# Editing a minibinder against a Bacteroidota DUF2750 protein

The binder covers a mixed surface on a DUF2750 domain-containing protein from Bacteroidota. Nonpolar strand residues form a patch bordered by loops and helices carrying acidic, basic and small polar side chains. All complexes here are modeled, and the binding outcomes are predicted from them, not measured.

Target sequence: MNLKEKENIIKLEPFKRYQYFIKKIADFEELWTIVNENGDYAISEVDDHSLISFWTAEEFILSNLDKGWENYRPLKICLEDLENELFKIIASENYLVNVFPINGKSGFVVSLEEFRRDLNEELDKIQ

Starting binder, 80 residues: MSADVEEALEALRELLEAVKDNPAASFRLKLGIRQLEAGAIEVELYKSDDGRFITVLWKLDGEDRRLEFDFEEERVYLNN

In silico complex, binder last:
Amino acid sequence: MNLKEKENIIKLEPFKRYQYFIKKIADFEELWTIVNENGDYAISEVDDHSLISFWTAEEFILSNLDKGWENYRPLKICLEDLENELFKIIASENYLVNVFPINGKSGFVVSLEEFRRDLNEELDKIQ
Amino acid sequence: MSADVEEALEALRELLEAVKDNPAASFRLKLGIRQLEAGAIEVELYKSDDGRFITVLWKLDGEDRRLEFDFEEERVYLNN
């Protein structure tokens, strides 16, 4: 991804970054999150909500690791493992999904049900 | 607090109660409500002709903010 394309994506409003994210992970069948040294997912606590964050590519994570996440590292997740394993964790822990937080801007927050619906709709389009 | 801000807050709080079983929509409505409470000015409230959308516009910290609620999708868009 060239620098101009990256700059255009990070300037989008949260929902537009979310739409880009859904299309990209459906097409490339992978997404990224962050984990600590033990492999535990990074979970943000905001009010009474626990959020897990996702991105389309490692490069969007590396620019953000300086702000309280210094001991965390990017982790690639294939779509199969998302659907078969991670969705179960998200459901059991009642996590919300925080999509593409970047440069101090919040991501677009969706429930697991909303995320699964939007992803399935996009997958149906390309098949 | 101005009457425009109070009207917008009343509308968003009614929406928040209506979507209390939708945690993502609730989360984003609460973000908008906090911004309105934090000293928002130039507040405007619009309803679409078909009744599908409610839009609230405001200024906060010199930036234009926009919250839109979609009754069909039960989704809140906040431009941050």
């Amino acid at each position: 991804m060239n620098l101009k394309e990256k700059e255009n994506i990070i300037k989008l409003e949260p929902f537009k970054r979310y739409q880009y994210f859904i299309k990209k992970i459906a097409d490339f069948e992978e997404l990224w999150t962050i984990v600590n040294e033990n492999g535990d997912y990074a979970i943000s606590e905001v009010d009474d909500h626990s959020l897990i964050s996702f991105w389309t590519a490692e490069e969007f994570i590396l620019s953000n690791l300086d702000k309280g996440w210094e001991n965390y590292r990017p982790l690639k997740i294939c779509l199969e493992d998302l659907e078969n394993e991670l969705f179960k964790i998200i459901a059991s822990e009642n996590y919300l999904v925080n999509v593409f937080p970047i440069n101090g801007k919040s991501g677009f927050v969706v429930s697991l049900e909303e995320f699964r619906r939007d992803l399935n709709e996009e997958l149906d389009k390309i098949q | 607090m101005s009457a425009d801000v109070e009207e917008a807050l009343e509308a968003l709080r009614e929406l928040l109660e209506a979507v209390k079983d939708n945690p993502a929509a609730s989360f984003r409505l609460k973000l908008g409500i906090r911004q309105l409470e934090a000293g928002a000015i130039e507040v405007e409230l619009y309803k679409s002709d078909d009744g599908r959308f409610i839009t609230v516009l405001w200024k906060l910290d010199g930036e234009d903010r926009r919250l839109e609620f979609d009754f069909e999708e039960e989704r809140v868009y906040l431009n941050n």

The starting binder meets the target with its second helix and fourth strand. On the helix, Phe27 rests against target Val46, His49, Leu51, Leu96 and Val109, while Arg34 pairs with target Asp47. On the strand, Tyr77 lies against target Phe15 and Phe108, and Arg75 forms salt bridges with target Glu114 and Asp118. Each candidate is compared with the parent sequence, the best design up to that point.

## 1. Pro23→Gly

The predicted effect of Pro23→Gly on binding is negative. Pro23, in the binder's second helix, sits against target Leu96, whereas glycine only grazes Leu96 and His49. Binder Arg75 and Tyr77 also lose contact with target Phe108. Removing the rigid ring may let the binder settle differently in this background. The parent sequence stays.

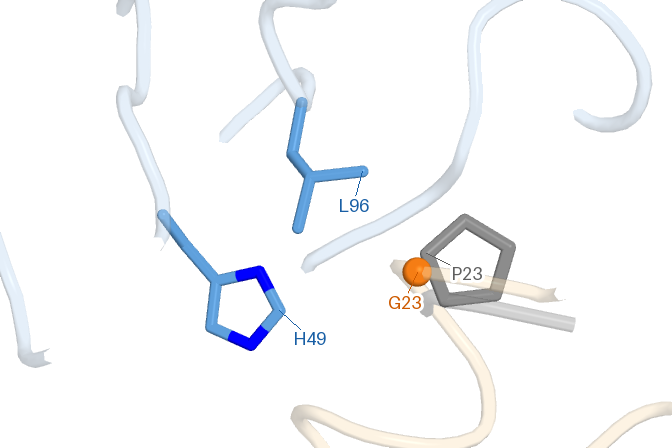
Pro23→Gly near target His49 and Leu96, with the old side chain in gray, the new one in orange and target residues in blue. These views use one predicted model apiece and draw its polar contacts as dashes; some don't hold up in repeat predictions, and the text doesn't count them.

## 2. Pro23→Leu

A change is made to the binder: Pro23→Leu. The predicted outcome for binding is a decline. Leucine leans on target His49 and gives up proline's contact with Leu96. A longer nonpolar side chain apparently gains nothing here, and the edit is dropped.

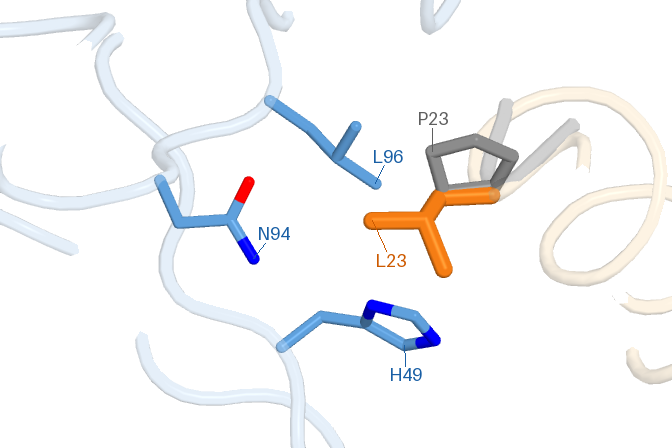
Pro23→Leu near target His49, Asn94 and Leu96.

## 3. Ala24→Pro + Arg28→Gln

As a variant of the parent sequence, Ala24→Pro + Arg28→Gln is predicted to bind more strongly. Both positions lie in the second helix. Pro24 keeps alanine's contacts with target Val110 and Ser111 and adds Leu96 and Val109, while binder Phe27 leaves Leu96. Gln28 lies against target Val109, giving up arginine's contact with Phe108 and hydrogen bond to the Gly107 backbone.

Proline's ring plausibly covers the nonpolar patch more fully, but neither edit is tested alone. Both enter the parent sequence.

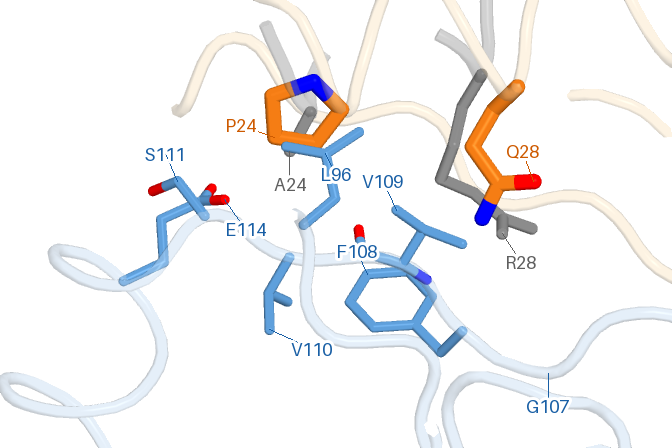
Ala24→Pro + Arg28→Gln beside target Leu96 and the stretch from Gly107 to Ser111.

## 4. Pro23→Glu

Versus the parent sequence, Pro23→Glu is expected to bind about equally well. Glutamate keeps the contact with target Leu96 and both touches and hydrogen-bonds to His49. Binder Lys30 loses its own hydrogen bond to that histidine, so the exchange may simply balance out. Pro23 stays.

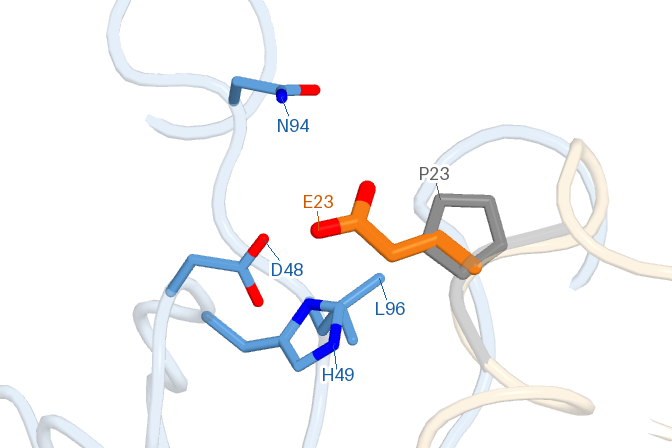
Pro23→Glu near target Asp48, His49 and Leu96.

## 5. Lys30→Arg + Arg66→Leu

From what the model says, Lys30→Arg + Arg66→Leu likely diminishes binding. In the second helix, Arg30 reproduces lysine's salt bridge to target Asp48 and hydrogen bond to His49. In the third strand, Arg66 only brushes target Glu13, and leucine finds no lasting partner. Binder Asn79 gains a hydrogen bond to Glu13. These small shifts do not clearly explain the decline, and neither edit is kept.

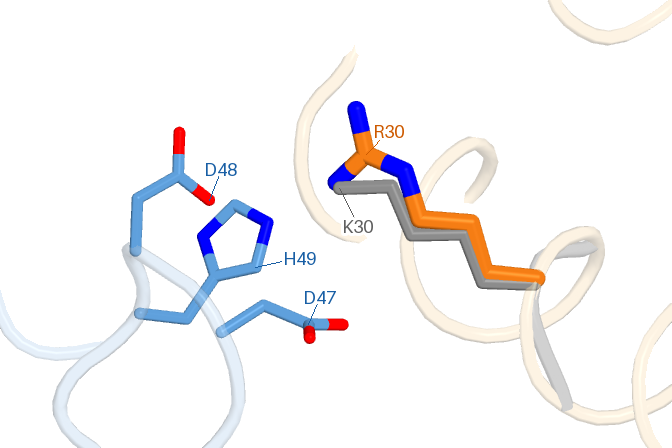
Lys30→Arg beside target Asp47, Asp48 and His49.

## 6. Phe27→Leu + Tyr77→Val

The binder is changed by Phe27→Leu + Tyr77→Val. What follows for predicted binding is severe impairment. Leu27 touches target Asp47 and His49, losing phenylalanine's contacts with Val46, Leu51 and Val109. Val77 retains target Phe15 but loses Phe108. Binder Lys30 also releases target Asp48 and His49, and binder Glu63 loses its salt bridge to target Lys105.

With the helix and strand both disturbed, the cost cannot be assigned to either edit. Both are dropped.

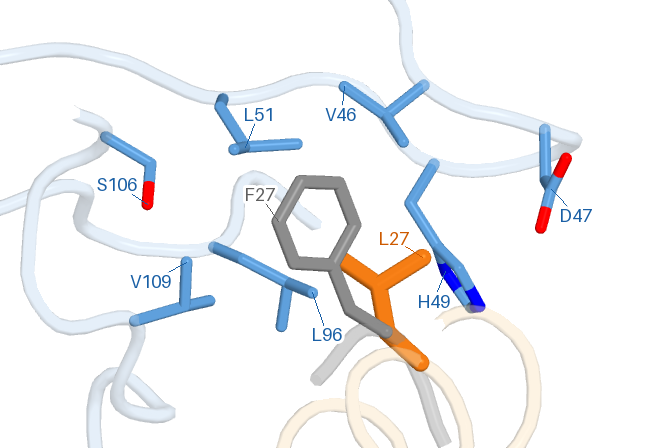
Phe27→Leu among target Val46, Asp47, His49, Leu51 and Val109.

## 7. Phe27→Met + Arg75→Gln

The computed effect of Phe27→Met + Arg75→Gln on binding is strongly negative. Methionine preserves the ring's contacts. Gln75 still lies on target Phe108, but a hydrogen bond to Glu114 replaces arginine's salt bridges to Glu114 and Asp118. Binder Lys30 again loses target Asp48 and His49. Weaker charge pairing is a reasonable explanation, although neither edit is isolated. The parent sequence stays.

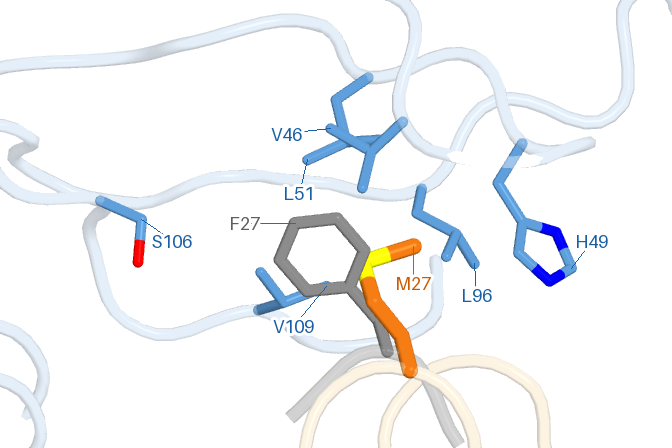
Phe27→Met among target Val46, His49, Leu51 and Val109.

## 8. Gln28→Leu + Tyr77→Ser

The binder receives Gln28→Leu + Tyr77→Ser, and the predicted outcome is a steep decline. In the parent sequence, Gln28 meets target Val109 and Tyr77 meets Phe15 and Phe108. The candidate cannot be placed reliably on the target, so its contacts are unknown. Serine is probably too small and polar to replace an aromatic ring, but Leu28 may contribute too. Neither is kept.

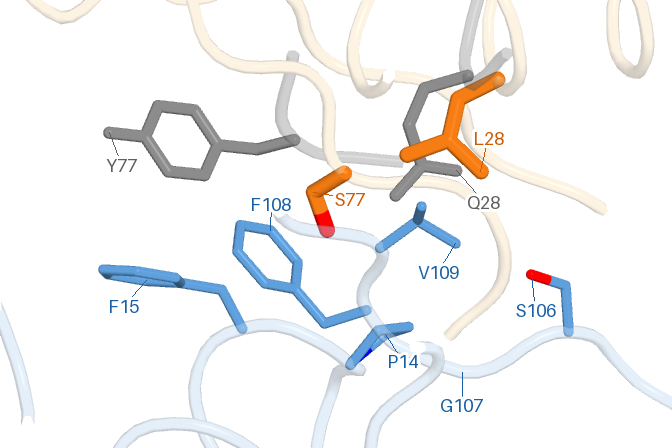
Gln28→Leu + Tyr77→Ser near target Phe15, Phe108 and Val109.

## 9. Pro23→Leu + Asn79→Asp

As a variant of the parent sequence, Pro23→Leu + Asn79→Asp is a much weaker predicted binder. Leu23 touches target His49 as well as Leu96, and binder Lys30 loses its bonds to Asp48 and His49. On the fourth strand, Asp79 keeps asparagine's contact with target Glu13 but brings a negative charge beside it. Repulsion may compound the penalty leucine showed in the starting design. Both edits are dropped.

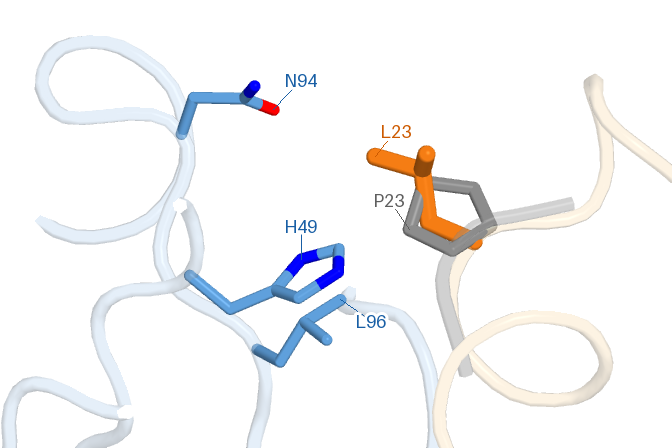
Pro23→Leu beside target His49, Asn94 and Leu96.

## 10. Arg66→Lys + Asn80→Ser

Versus the parent sequence, Arg66→Lys + Asn80→Ser is predicted to bind worse. Lys66 loses arginine's faint contact with target Glu13. Asn80, the binder's terminal residue, rests against target Lys105, with a backbone hydrogen bond to it and a hydrogen bond to Ser106. Serine merely skims Lys105. A looser hold on this loop could explain the result, though position 66 may matter too. The parent sequence stays.

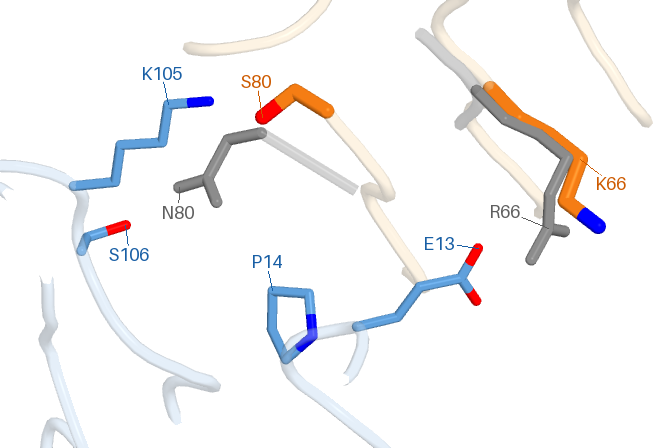
Arg66→Lys + Asn80→Ser near target Glu13, Lys105 and Ser106.

## 11. Pro23→Gly + Asn80→Tyr

According to the model, Pro23→Gly + Asn80→Tyr likely enhances binding. Gly23 again makes only glancing contact with target His49 and Leu96. Tyr80 keeps asparagine's interactions with target Lys105 and Ser106 and adds a hydrogen bond to the Ser106 backbone.

Tyrosine suits this loop in principle, offering a ring for lysine's carbon chain and a hydroxyl for polar partners. It is the likelier source of the gain, since glycine alone was unfavorable, though in a different background. Both edits are carried forward.

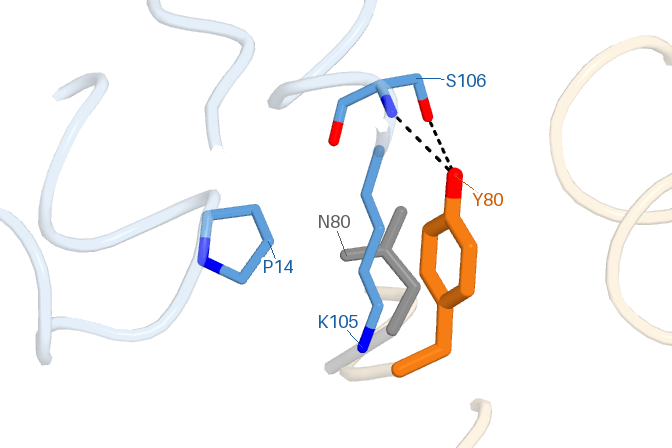
Asn80→Tyr beside target Pro14, Lys105 and Ser106.

## 12. Phe27→Tyr + Gln28→Trp

The binder is changed by Phe27→Tyr + Gln28→Trp, and predicted binding is heavily impaired. Tyr27 keeps the nonpolar contacts and hydrogen-bonds to target Ser106, which phenylalanine now touches in the parent sequence. Trp28 extends beyond target Val109 to Gly107 and Phe108. Meanwhile, binder Tyr80 loses a hydrogen bond to Ser106 and binder Arg75 loses target Asp118. The added bulk may strain the fit, and both edits are dropped.

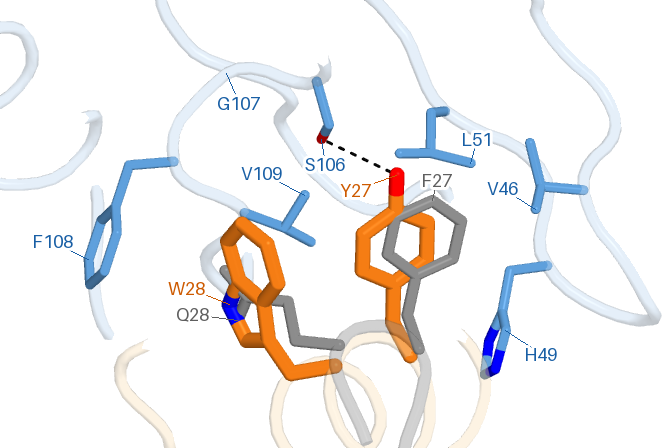
Phe27→Tyr + Gln28→Trp near target His49, Ser106, Phe108 and Val109.

## 13. Phe27→Ala

The predicted effect of Phe27→Ala on binding is roughly neutral. Alanine retains only target His49, but binder Leu31 moves against Val46 and binder Lys30 against Asp47 and His49, perhaps compensating. The ring therefore looks dispensable in this background.

The Tyr80 and Arg75 bonds lost in candidate 12 are lost here too, so they alone are unlikely to explain that decline. Phe27 stays.

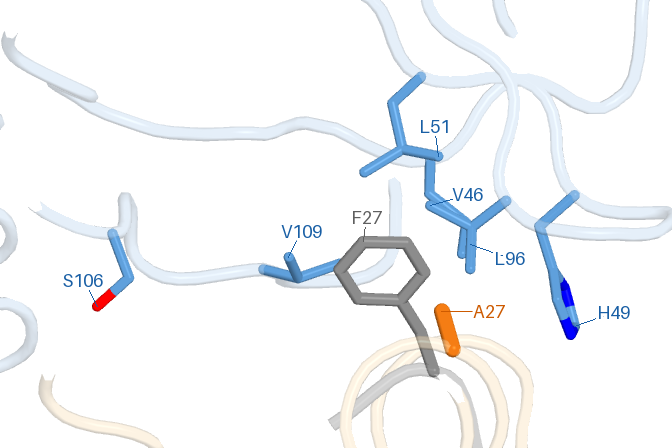
Phe27→Ala among target Val46, His49, Leu51 and Val109.

## 14. Tyr80→Leu

A change is made to the binder: Tyr80→Leu. The expected outcome for binding is a large decline. The backbone hydrogen bond to target Lys105 survives, but the packing against Lys105 and the hydrogen bonds to Ser106 disappear. Nonpolar bulk alone seems inadequate on this loop, and Tyr80 stays.

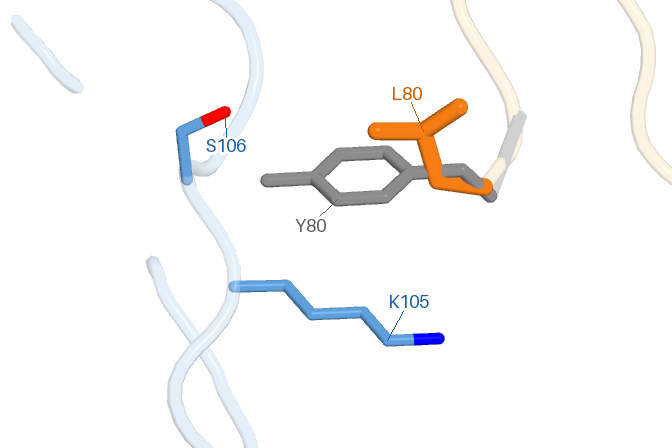
Tyr80→Leu beside target Lys105 and Ser106.

## 15. Leu31→Lys

As a variant of the parent sequence, Leu31→Lys is predicted to bind far more weakly. Leu31, in the second helix, sits just within reach of target Ser106. Lysine hydrogen-bonds to that serine, while binder Gln28 loses target Val109. Placing a charge in a partly enclosed spot may cost more than the new bond returns. The edit is dropped.

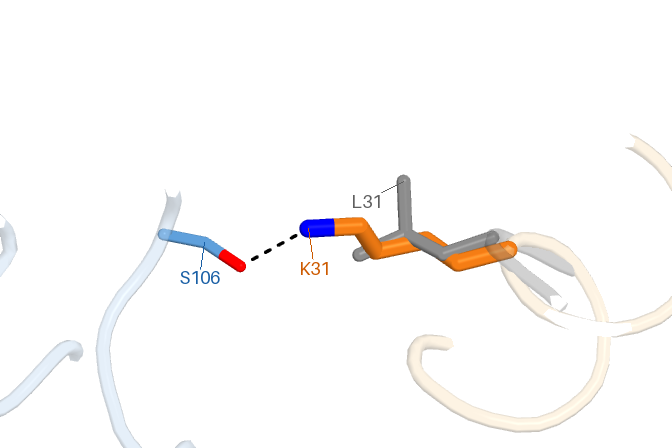
Leu31→Lys near target Ser106.

## 16. Leu31→Ile

Versus the parent sequence, Leu31→Ile is computed to bind better. Isoleucine touches target Ser106 as lightly as leucine does, so the contacts do not explain the gain. Its different branching may subtly improve how the helix sits. Ile31 joins the parent sequence.

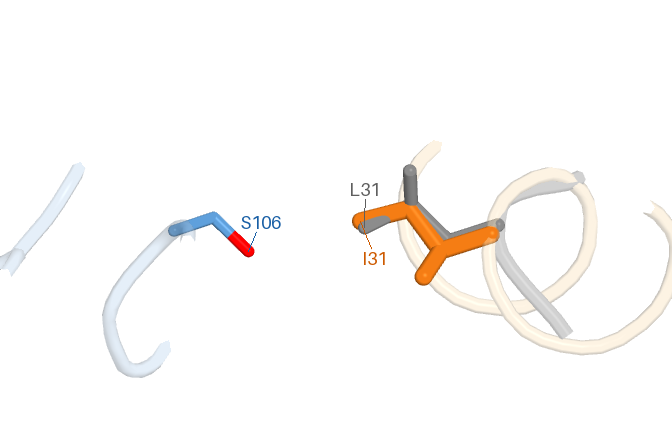
Leu31→Ile near target Ser106.

## 17. Tyr77→Leu + Tyr80→Ser

From what the model says, Tyr77→Leu + Tyr80→Ser likely diminishes binding sharply. The edits remove the ring against target Phe15 and Phe108 and the ring on the Lys105–Ser106 loop. No trustworthy bound arrangement emerges, so new contacts cannot be read and the edits' effects cannot be separated. Neither is kept.

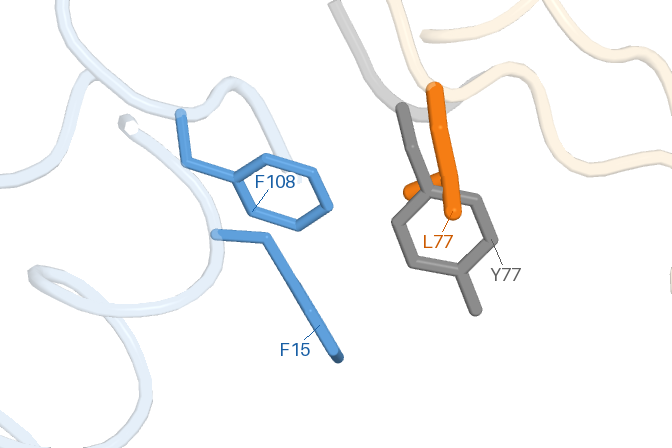
Tyr77→Leu near target Phe15 and Phe108.

## The resulting design

Candidate 16 is the best overall, carrying Pro23→Gly + Ala24→Pro + Arg28→Gln + Leu31→Ile + Asn80→Tyr. It is predicted to bind far better than the starting design, and its interface is modeled with confidence.

Final sequence: MSADVEEALEALRELLEAVKDNGPASFQLKIGIRQLEAGAIEVELYKSDDGRFITVLWKLDGEDRRLEFDFEEERVYLNY

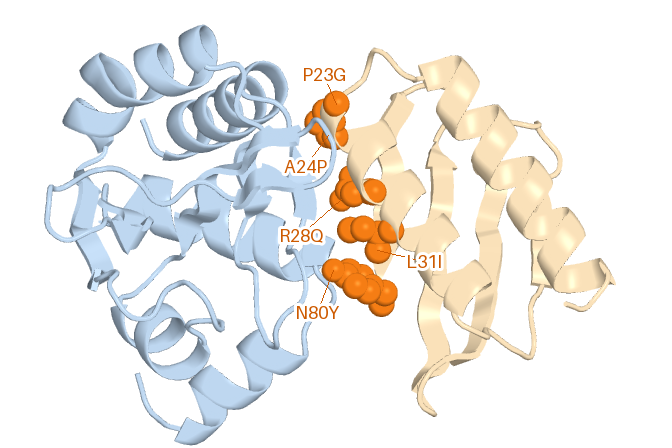
The final complex, with the target in pale blue, the binder in pale orange and side chains that differ from the start as orange spheres.

## What this target wants from a binder

On the binder's helix, the predictions favor Pro24 against target Leu96 and Val109 through Ser111, together with Gln28, which in the final model hydrogen-bonds to the Val109 backbone. Position 31 does best with nonpolar isoleucine. Phe27 covers the patch around target Val46 and Leu51, although alanine is tolerated.

Toward the binder's end, they favor Tyr77 against target Phe15 and Phe108, and Tyr80 for combined packing and hydrogen bonding at Lys105 and Ser106. Every replacement of Tyr77 fares much worse, though always alongside another edit.

The favored design also matches charges, pairing binder Lys30 with target Asp48, Arg34 with Asp47, Arg66 with Glu13, Arg75 with Glu114 and Asp118, and Glu63 with Lys105. None of these pairs is tested in isolation.

The predictions argue against leucine at binder positions 23 and 80 and lysine at 31. On evidence from paired edits only, they also discourage an acid at 79, a neutral residue at 75, serine at 80, and enlarging 27 and 28 together.